Student: The target is a DUF4440 domain-containing protein from Hyellaceae.

Target sequence: MKISDEDFNELKDLEEKLWKAETRFDKNWMNKVLSSDFFEIGRSGKTYTREMTICCEPSEIPADLPLSNFKVSLIREDIAQVTYISSVNYQDGLEKGLRSSLWSKQSGEWKLEFHQGTPLYSAE

Starting antibody Fv: VH: QVQLQQSGPELVKPGASVKISCKASGYTSRIYTMNWVKQRPGQGLEWIGRILTRSGVTNYSEKFKGKATLTADKSSSTAYMHLSSLTSVDSAVYFCARLPAFFKDPNGNHYWGQGTSVTVSS VL: DILLTQSPAILSVSPGERVSLSCRASQSVYFFLHWYQQRTNGSPRPLIKYADTLQSGIPSRFSGSGSGTDFTLNINSVESEDIADYFCQQSFSRAATFGAGTKLELK

Computed backbone of the complex, before any changes:
Amino acid sequence: MKISDEDFNELKDLEEKLWKAETRFDKNWMNKVLSSDFFEIGRSGKTYTREMTICCEPSEIPADLPLSNFKVSLIREDIAQVTYISSVNYQDGLEKGLRSSLWSKQSGEWKLEFHQGTPLYSAE
Amino acid sequence: QVQLQQSGPELVKPGASVKISCKASGYTSRIYTMNWVKQRPGQGLEWIGRILTRSGVTNYSEKFKGKATLTADKSSSTAYMHLSSLTSVDSAVYFCARLPAFFKDPNGNHYWGQGTSVTVSS
Amino acid sequence: DILLTQSPAILSVSPGERVSLSCRASQSVYFFLHWYQQRTNGSPRPLIKYADTLQSGIPSRFSGSGSGTDFTLNINSVESEDIADYFCQQSFSRAATFGAGTKLELK
């Protein structure tokens, strides 16, 4: 199933806005983008509810943009799996993660259903 | 290693203003969040506000709106807090700090400056 | 603002005792609760982040537990250098808040 260029670009824009403090900590924008049943699993293994994700304290997000290795796979015409590599410049170093997001199209708008981060171990 | 170095003590008269600096060093990123906290002698800690250095976004405790103004200079990695119209209740130690945040670094440490004493004498 | 209530206000202990310090939030802060130590004339020293995660460089006799509204800081075997004030802080709401503290003193 082939994603349109319009949907690809829209999903990329939406996902990247989650990595920008000005949109990530805008409660109105987050309420619009997150599905009612949204939850996420952080790289630490902690689970975050929709409420936790929206209501959390604002902070800088020292992530590199644009997102690396950004891919979209249509599972169904209205369900997209987004994957990419995140690079975050934490105080003690650069940290990379593998990211997976599940988006559904509801009433013509993409909504985020699920997000998971996994640590990226480049050298063990 | 990360360090937060604050400007020295201030002794000022009622009605004056002060500007406290907090210089960050040892960070791998110039993009960070700086919090400011007040502590009066023998009392607890009061959060004043925060500034996000990339966006310039600020958030203030309701108690400190109109009293404190937060700014940052990314090129020098220095954050500032301006306190206006000082009175005796403003006499305190003021800290800058990196506090825990949602967008977290589970292995990262959080750091406090050494504090800046402000004394408002009548 | 989310109120954090710490108890007891003062706790007198002998070296080697196990102690527990309480922090109660006026509403759920999930796991966004952090603990600090402050010695006289010192800066707050981070101990525990996110309810149960020990800050790097902090002795393992310190531990944290709890979620939601009820949180505990434990010191398994108090040492003389642990005499200090202990504060909790929540980072869930957009306005961070601190508890009033527990003073740990020698008996």

Tutor: Every structure and every shift in binding here is a prediction, not a measurement.

Student: Numbering each chain sequentially, is phenylalanine in place of heavy Leu52, with arginine in place of light Tyr30, a downgrade?

Tutor: Yes, a large predicted downgrade. Leu52 rests against target Ser59 and Glu60, while Tyr30 hydrogen-bonds to target Glu51 and touches Met52. The mutant cannot be placed reliably, so its contacts offer no explanation. The starting design remains the parent sequence.

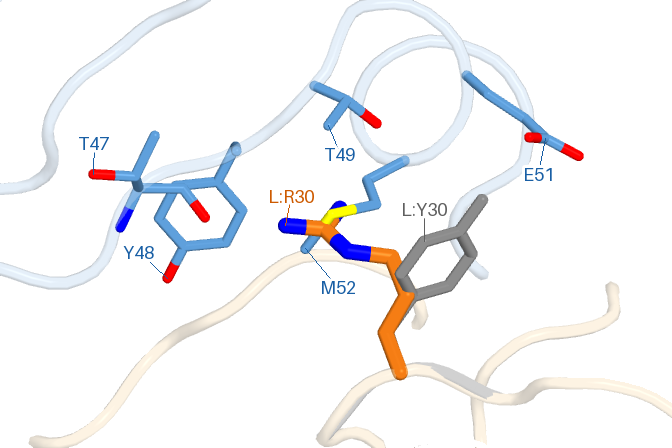
Arginine (orange) in place of light Tyr30 (gray), overlaid on the parent's pose near target Glu51 and Met52 (blue). These views use one predicted model apiece and draw its polar contacts as dashes; only those that persist from model to model count as bonds in the text.

Student: How does predicted affinity respond to arginine, methionine and asparagine in place of heavy Tyr32, Phe103 and Tyr111, plus tyrosine in place of light Arg94?

Tutor: It falls sharply. In the parent, Phe103 meets target Ile61, Arg94 hydrogen-bonds to the backbone of target Phe25, and heavy Tyr32 and Tyr111 only graze the surface. No dependable structure emerges to show which change matters.

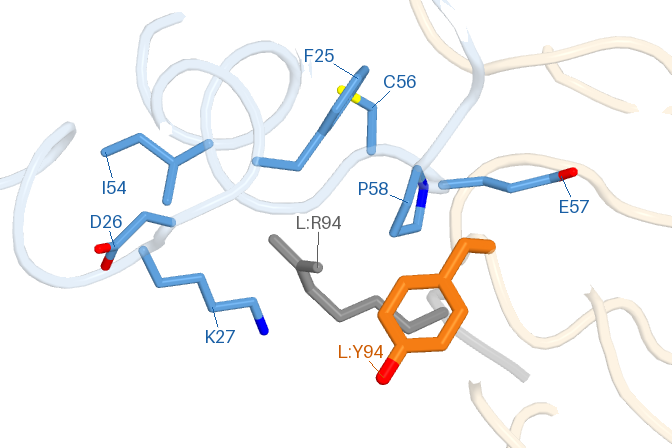
Tyrosine in place of light Arg94, overlaid near target Phe25, Lys27 and Pro58.

Student: What is expected from valine in place of heavy Leu52 and alanine in place of light Tyr30?

Tutor: Decline. Valine keeps target Glu60 but loses Ser59, and alanine keeps target Met52 but cannot hydrogen-bond to Glu51. The antibody shifts, and heavy Thr33 and Thr53 lose their bonds to target Glu60, suggesting that the shorter side chains support this arrangement less well.

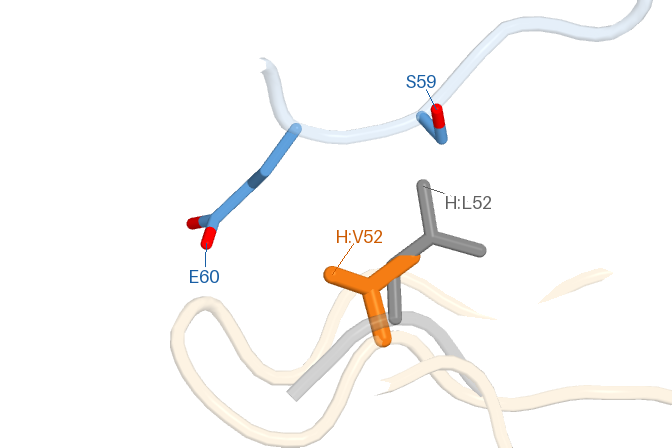
Valine in place of heavy Leu52, beside target Ser59 and Glu60.

Student: Take phenylalanine and glutamate in place of heavy Leu52 and Tyr111, with tyrosine and lysine in place of light Asp52 and Arg94. Is that a downgrade?

Tutor: Yes, a severe one is predicted, with no trustworthy complex. Phenylalanine might crowd target Ser59 and Glu60, and lysine retains the positive charge that sits near target Lys27 in the parent, but the cause is unresolved.

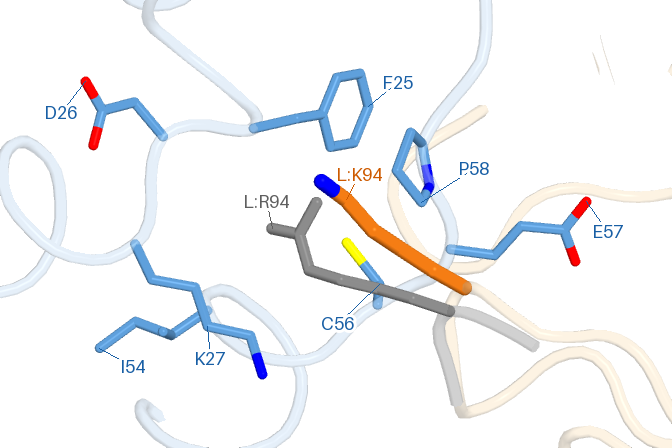
Lysine in place of light Arg94, overlaid near target Phe25, Lys27 and Pro58.

Student: What happens with valine, serine and threonine in place of heavy Asp105, Pro106 and Gly108, plus asparagine in place of light Asp52?

Tutor: Predicted affinity drops steeply, and the binding position becomes uncertain. Of these residues, only Asp105 has a substantial contact in the parent, against target Tyr90. Replacing proline and glycine may also reshape the heavy CDR3 loop.

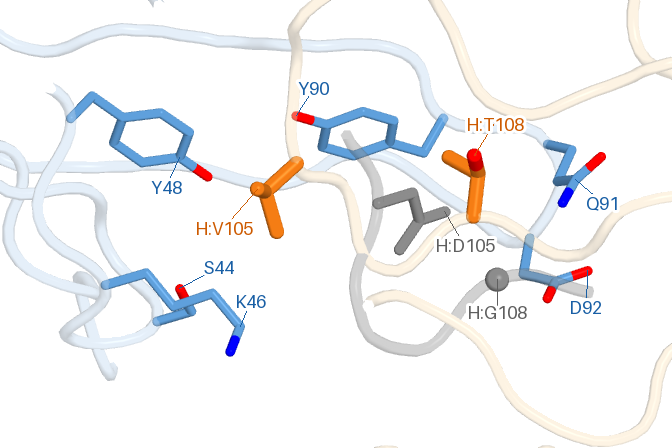
Valine and threonine in place of heavy Asp105 and Gly108, overlaid near target Tyr48, Tyr90 and Gln91.

Student: Briefly, what follows from glutamate in place of both heavy Tyr32 and Leu52?

Tutor: A large predicted decline. Both positions lie by target Glu60, so repulsion between negative charges is plausible, although there is no reliable structure to confirm it.

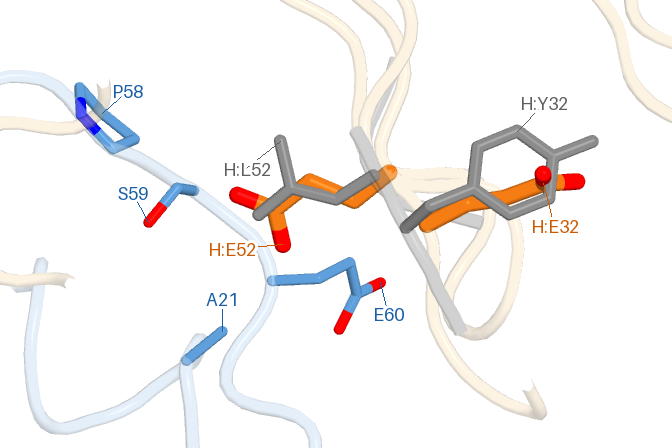
Glutamates in place of heavy Tyr32 and Leu52, overlaid near target Ser59 and Glu60.

Student: Should aspartate and isoleucine in place of heavy Thr28 and Leu52 count as a downgrade?

Tutor: Yes, a predicted downgrade. Thr28 hydrogen-bonds to the target backbone at Tyr90 and Gln91, and aspartate lacks its donor hydroxyl. Isoleucine branches closer to the backbone than leucine and may fit differently against target Glu60. With the mutant's placement uncertain, both ideas are tentative.

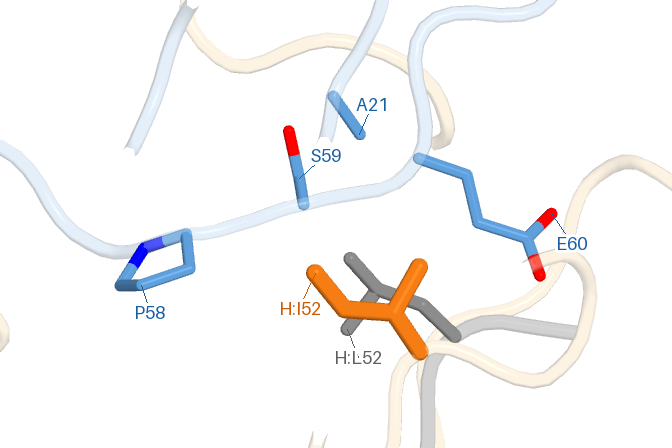
Isoleucine in place of heavy Leu52, near target Pro58, Ser59 and Glu60.

Student: Describe the effect of serine, methionine and glutamine in place of heavy Thr28, Ile31 and Arg50, with asparagine in place of light Phe32.

Tutor: Predicted affinity falls a long way, and no convincing complex forms. Glutamine cannot reproduce Arg50's salt bridge to target Glu57, and asparagine lacks the ring that Phe32 lays against target Tyr48 and Met52. Either loss could contribute.

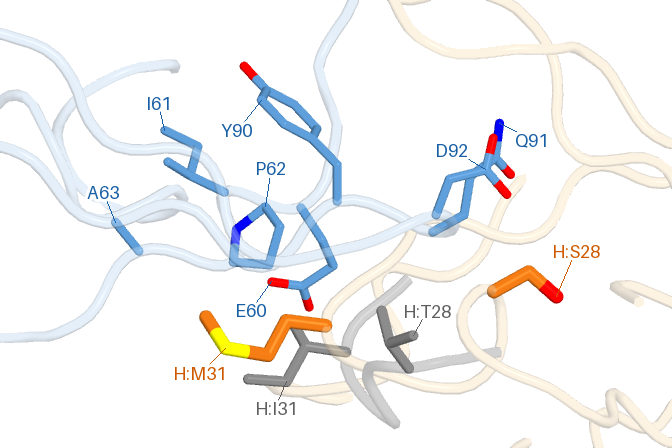
Serine and methionine in place of heavy Thr28 and Ile31, overlaid near target Glu60, Pro62 and Tyr90.

Student: What verdict fits the prediction for glycine in place of both heavy Arg54 and Lys104?

Tutor: Decline. Position 54 keeps its backbone hydrogen bond to target Glu60, but position 104 loses its own to target Tyr90 and merely brushes Tyr48. Glycine's flexibility may leave the loops less well organized.

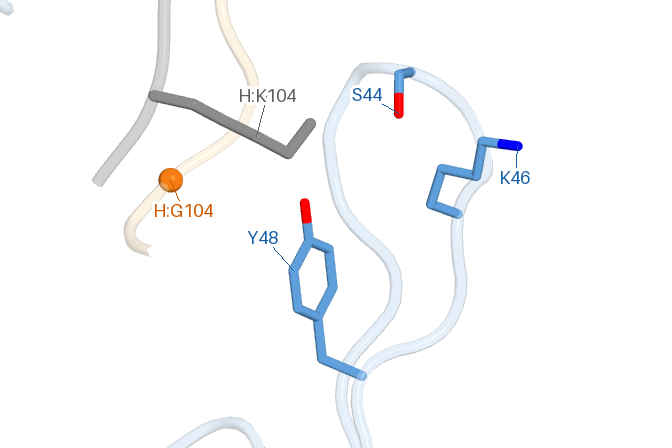
Glycine in place of heavy Lys104, near target Ser44, Lys46 and Tyr48.

Student: Is methionine in place of heavy Leu52, with glutamine in place of light Arg94, a downgrade?

Tutor: No, a predicted upgrade, and this becomes the parent sequence. Flexible, unbranched methionine keeps target Ser59 and Glu60 and also reaches Pro58. Glutamine stays against Pro58 and gives up the bond to target Phe25, but removes a positive charge beside target Lys27. Better packing, less repulsion or both may help, even though heavy Phe103 leaves target Ile61.

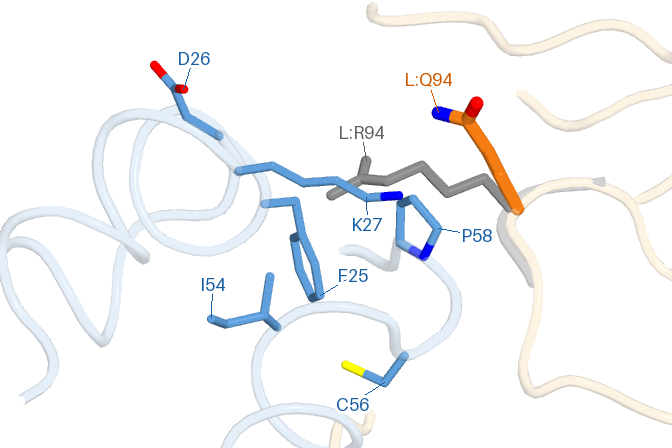
Glutamine in place of light Arg94, near target Phe25, Lys27 and Pro58.

Student: How does predicted affinity move with asparagine in place of both heavy Ile31 and Val57?

Tutor: It falls. Ile31 lies against target Glu60 and Pro62, whereas the polar asparagine retains only Pro62. Heavy Tyr111 also loses target Gln91. Heavy position 57 has no lasting contact either way, though an indirect effect remains possible.

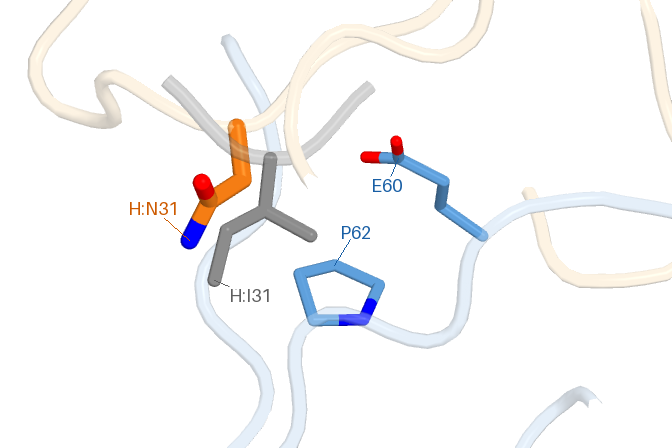
Asparagine in place of heavy Ile31, beside target Glu60 and Pro62.

Student: Sum up the prediction for asparagine, isoleucine, serine and phenylalanine in place of heavy Ile31, Leu99, Lys104 and Pro106.

Tutor: Decline. Asparagine again loses target Glu60. In this parent, Lys104 forms a salt bridge with target Glu40, which short, neutral serine cannot make. Position 106 trades target Ser44 for Tyr90, which heavy Asp105 loses, and position 99 stays out of steady contact. The missing bridge is one likely contributor.

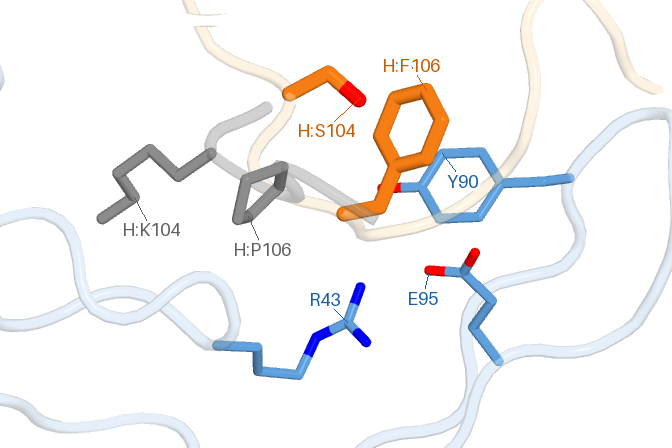
Serine and phenylalanine in place of heavy Lys104 and Pro106, near target Arg43, Tyr90 and Glu95.

Student: Is leucine in place of heavy Ile31, with asparagine in place of heavy Phe103, a downgrade from the parent sequence?

Tutor: Yes, a computed downgrade. Leucine loses target Glu60 and Pro62, so shape may matter at position 31 as well as hydrophobicity. Phe103 covers target Arg24, Thr53 and Cys56 in this parent, while the smaller asparagine reaches only Cys56. The antibody shifts, and heavy Thr33, Met52 and Thr53 lose their hold on target Glu60.

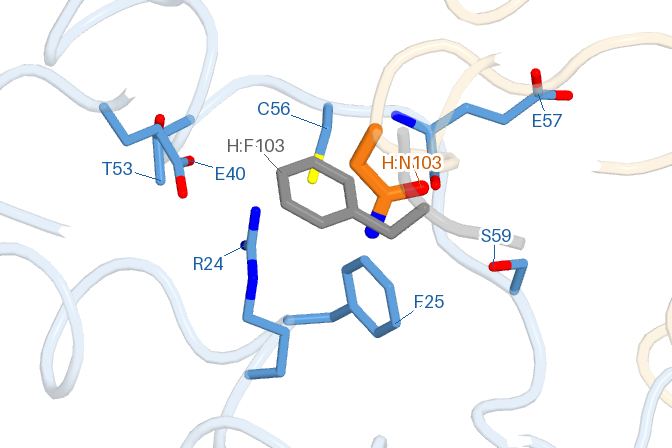
Asparagine in place of heavy Phe103, near target Arg24, Thr53 and Cys56.

Student: What happens to predicted affinity with leucine and aspartate in place of heavy Arg50 and Asn59?

Tutor: It falls. Arg50 forms a salt bridge with target Glu57 and leans on Pro58, which heavy Asn59 grazes. Neither replacement holds a contact, and light Tyr30 and Phe92 also lose their packing against target Glu51. Removing a positive charge and adding a negative one probably suits the target's acidic loop poorly.

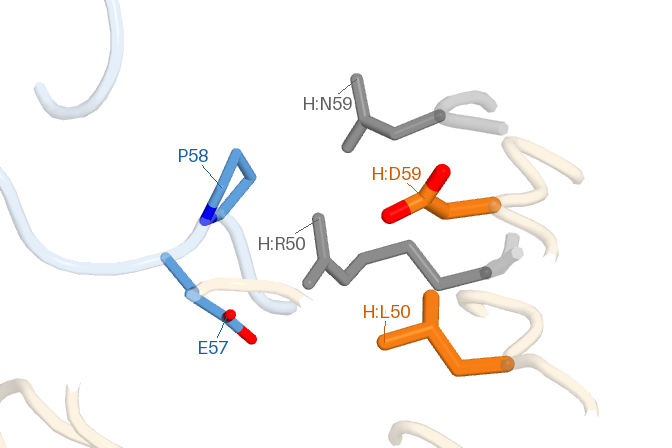
Leucine and aspartate in place of heavy Arg50 and Asn59, near target Glu57 and Pro58.

Student: In brief, what comes of histidine, arginine, leucine and arginine in place of heavy Tyr32, Thr33, Thr53 and Leu99?

Tutor: A steep predicted decline. Both threonines take part in hydrogen bonds with target Glu60, and larger residues may crowd that site. The modelled complex is too uncertain to tell.

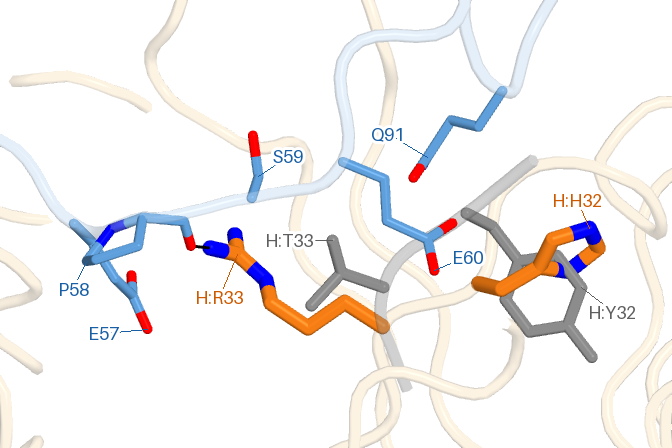
Histidine and arginine in place of heavy Tyr32 and Thr33, near target Glu57, Ser59 and Glu60.

Student: Consider threonine, proline and arginine in place of heavy Arg30, Leu99 and Lys104, plus proline in place of light Ala96. A downgrade?

Tutor: No, a predicted upgrade, and the new parent sequence. Arg104 keeps the bridge to target Glu40 and adds a hydrogen bond to His115, despite approaching the target's positive Arg99. Heavy Pro99 gains a backbone hydrogen bond to target Gln91, and light Pro96 newly meets target Glu57. Heavy position 30 still has no stable contact. The credit cannot be assigned to any one change.

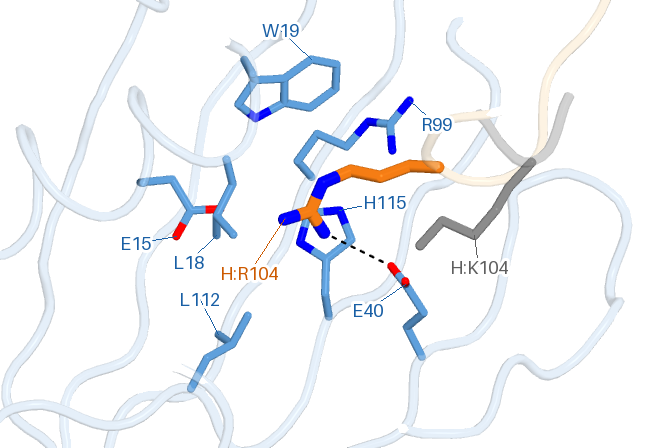
Arginine in place of heavy Lys104, near target Glu40, Arg99 and His115.

Student: Describe the effect of isoleucine in place of heavy Pro106 and asparagine in place of light Tyr30.

Tutor: Predicted affinity rises, and both changes are kept. Proline only skims target Arg43, whereas isoleucine makes a backbone hydrogen bond to it, perhaps because the loop is less constrained. Asparagine keeps target Met52 and now bonds to the backbone of Glu51. Heavy Arg104 gains a salt bridge to target Glu15, although some contacts with target Glu57 and Lys46 disappear.

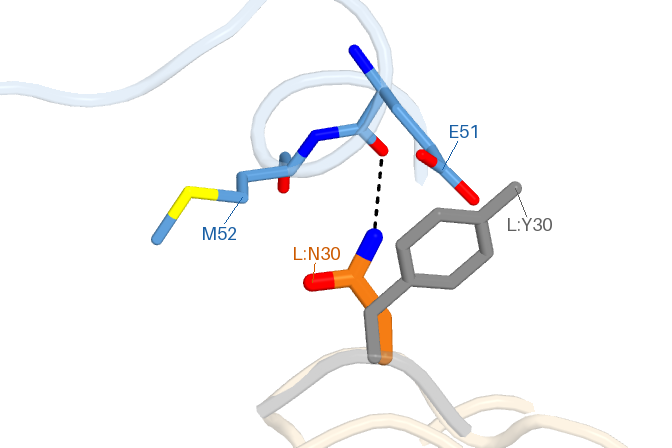
Asparagine in place of light Tyr30, beside target Glu51 and Met52.

Student: Which design is best overall?

Tutor: That last mutant, with a confidently modelled interface and far better predicted binding than the start: VH: QVQLQQSGPELVKPGASVKISCKASGYTSTIYTMNWVKQRPGQGLEWIGRIMTRSGVTNYSEKFKGKATLTADKSSSTAYMHLSSLTSVDSAVYFCARPPAFFRDINGNHYWGQGTSVTVSS VL: DILLTQSPAILSVSPGERVSLSCRASQSVNFFLHWYQQRTNGSPRPLIKYADTLQSGIPSRFSGSGSGTDFTLNINSVESEDIADYFCQQSFSQAPTFGAGTKLELK

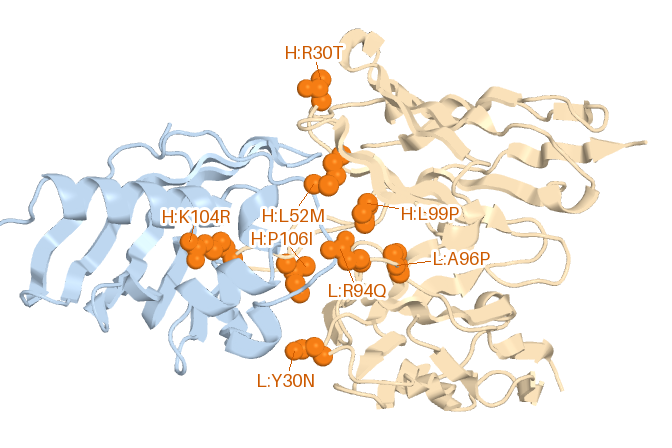
The final complex, with the target pale blue, the antibody pale orange and side chains that differ from the start as orange spheres.

Student: What does this target want from a binder?

Tutor: Along the target's loop from Glu57 to Pro62, the predictions favor positive Arg50, nonpolar Ile31 and flexible Met52 on the heavy chain, with heavy Thr33 and the backbone of positions 53 to 55 hydrogen-bonding to target Glu60. In heavy CDR3, they favor aromatic rings at 102 and 103, a long positive side chain at 104 for target Glu15 and Glu40, and Asp105 paired with target Arg43. On the light chain, they favor a hydrogen-bonding residue at 30, aromatics at 31 and 32, and possibly a neutral residue at 94.

Because the changes come in groups, these preferences are inferences. They argue against adding acids near target Glu57 and Glu60, crowding heavy positions 33 and 53, or shortening heavy 103 and 104.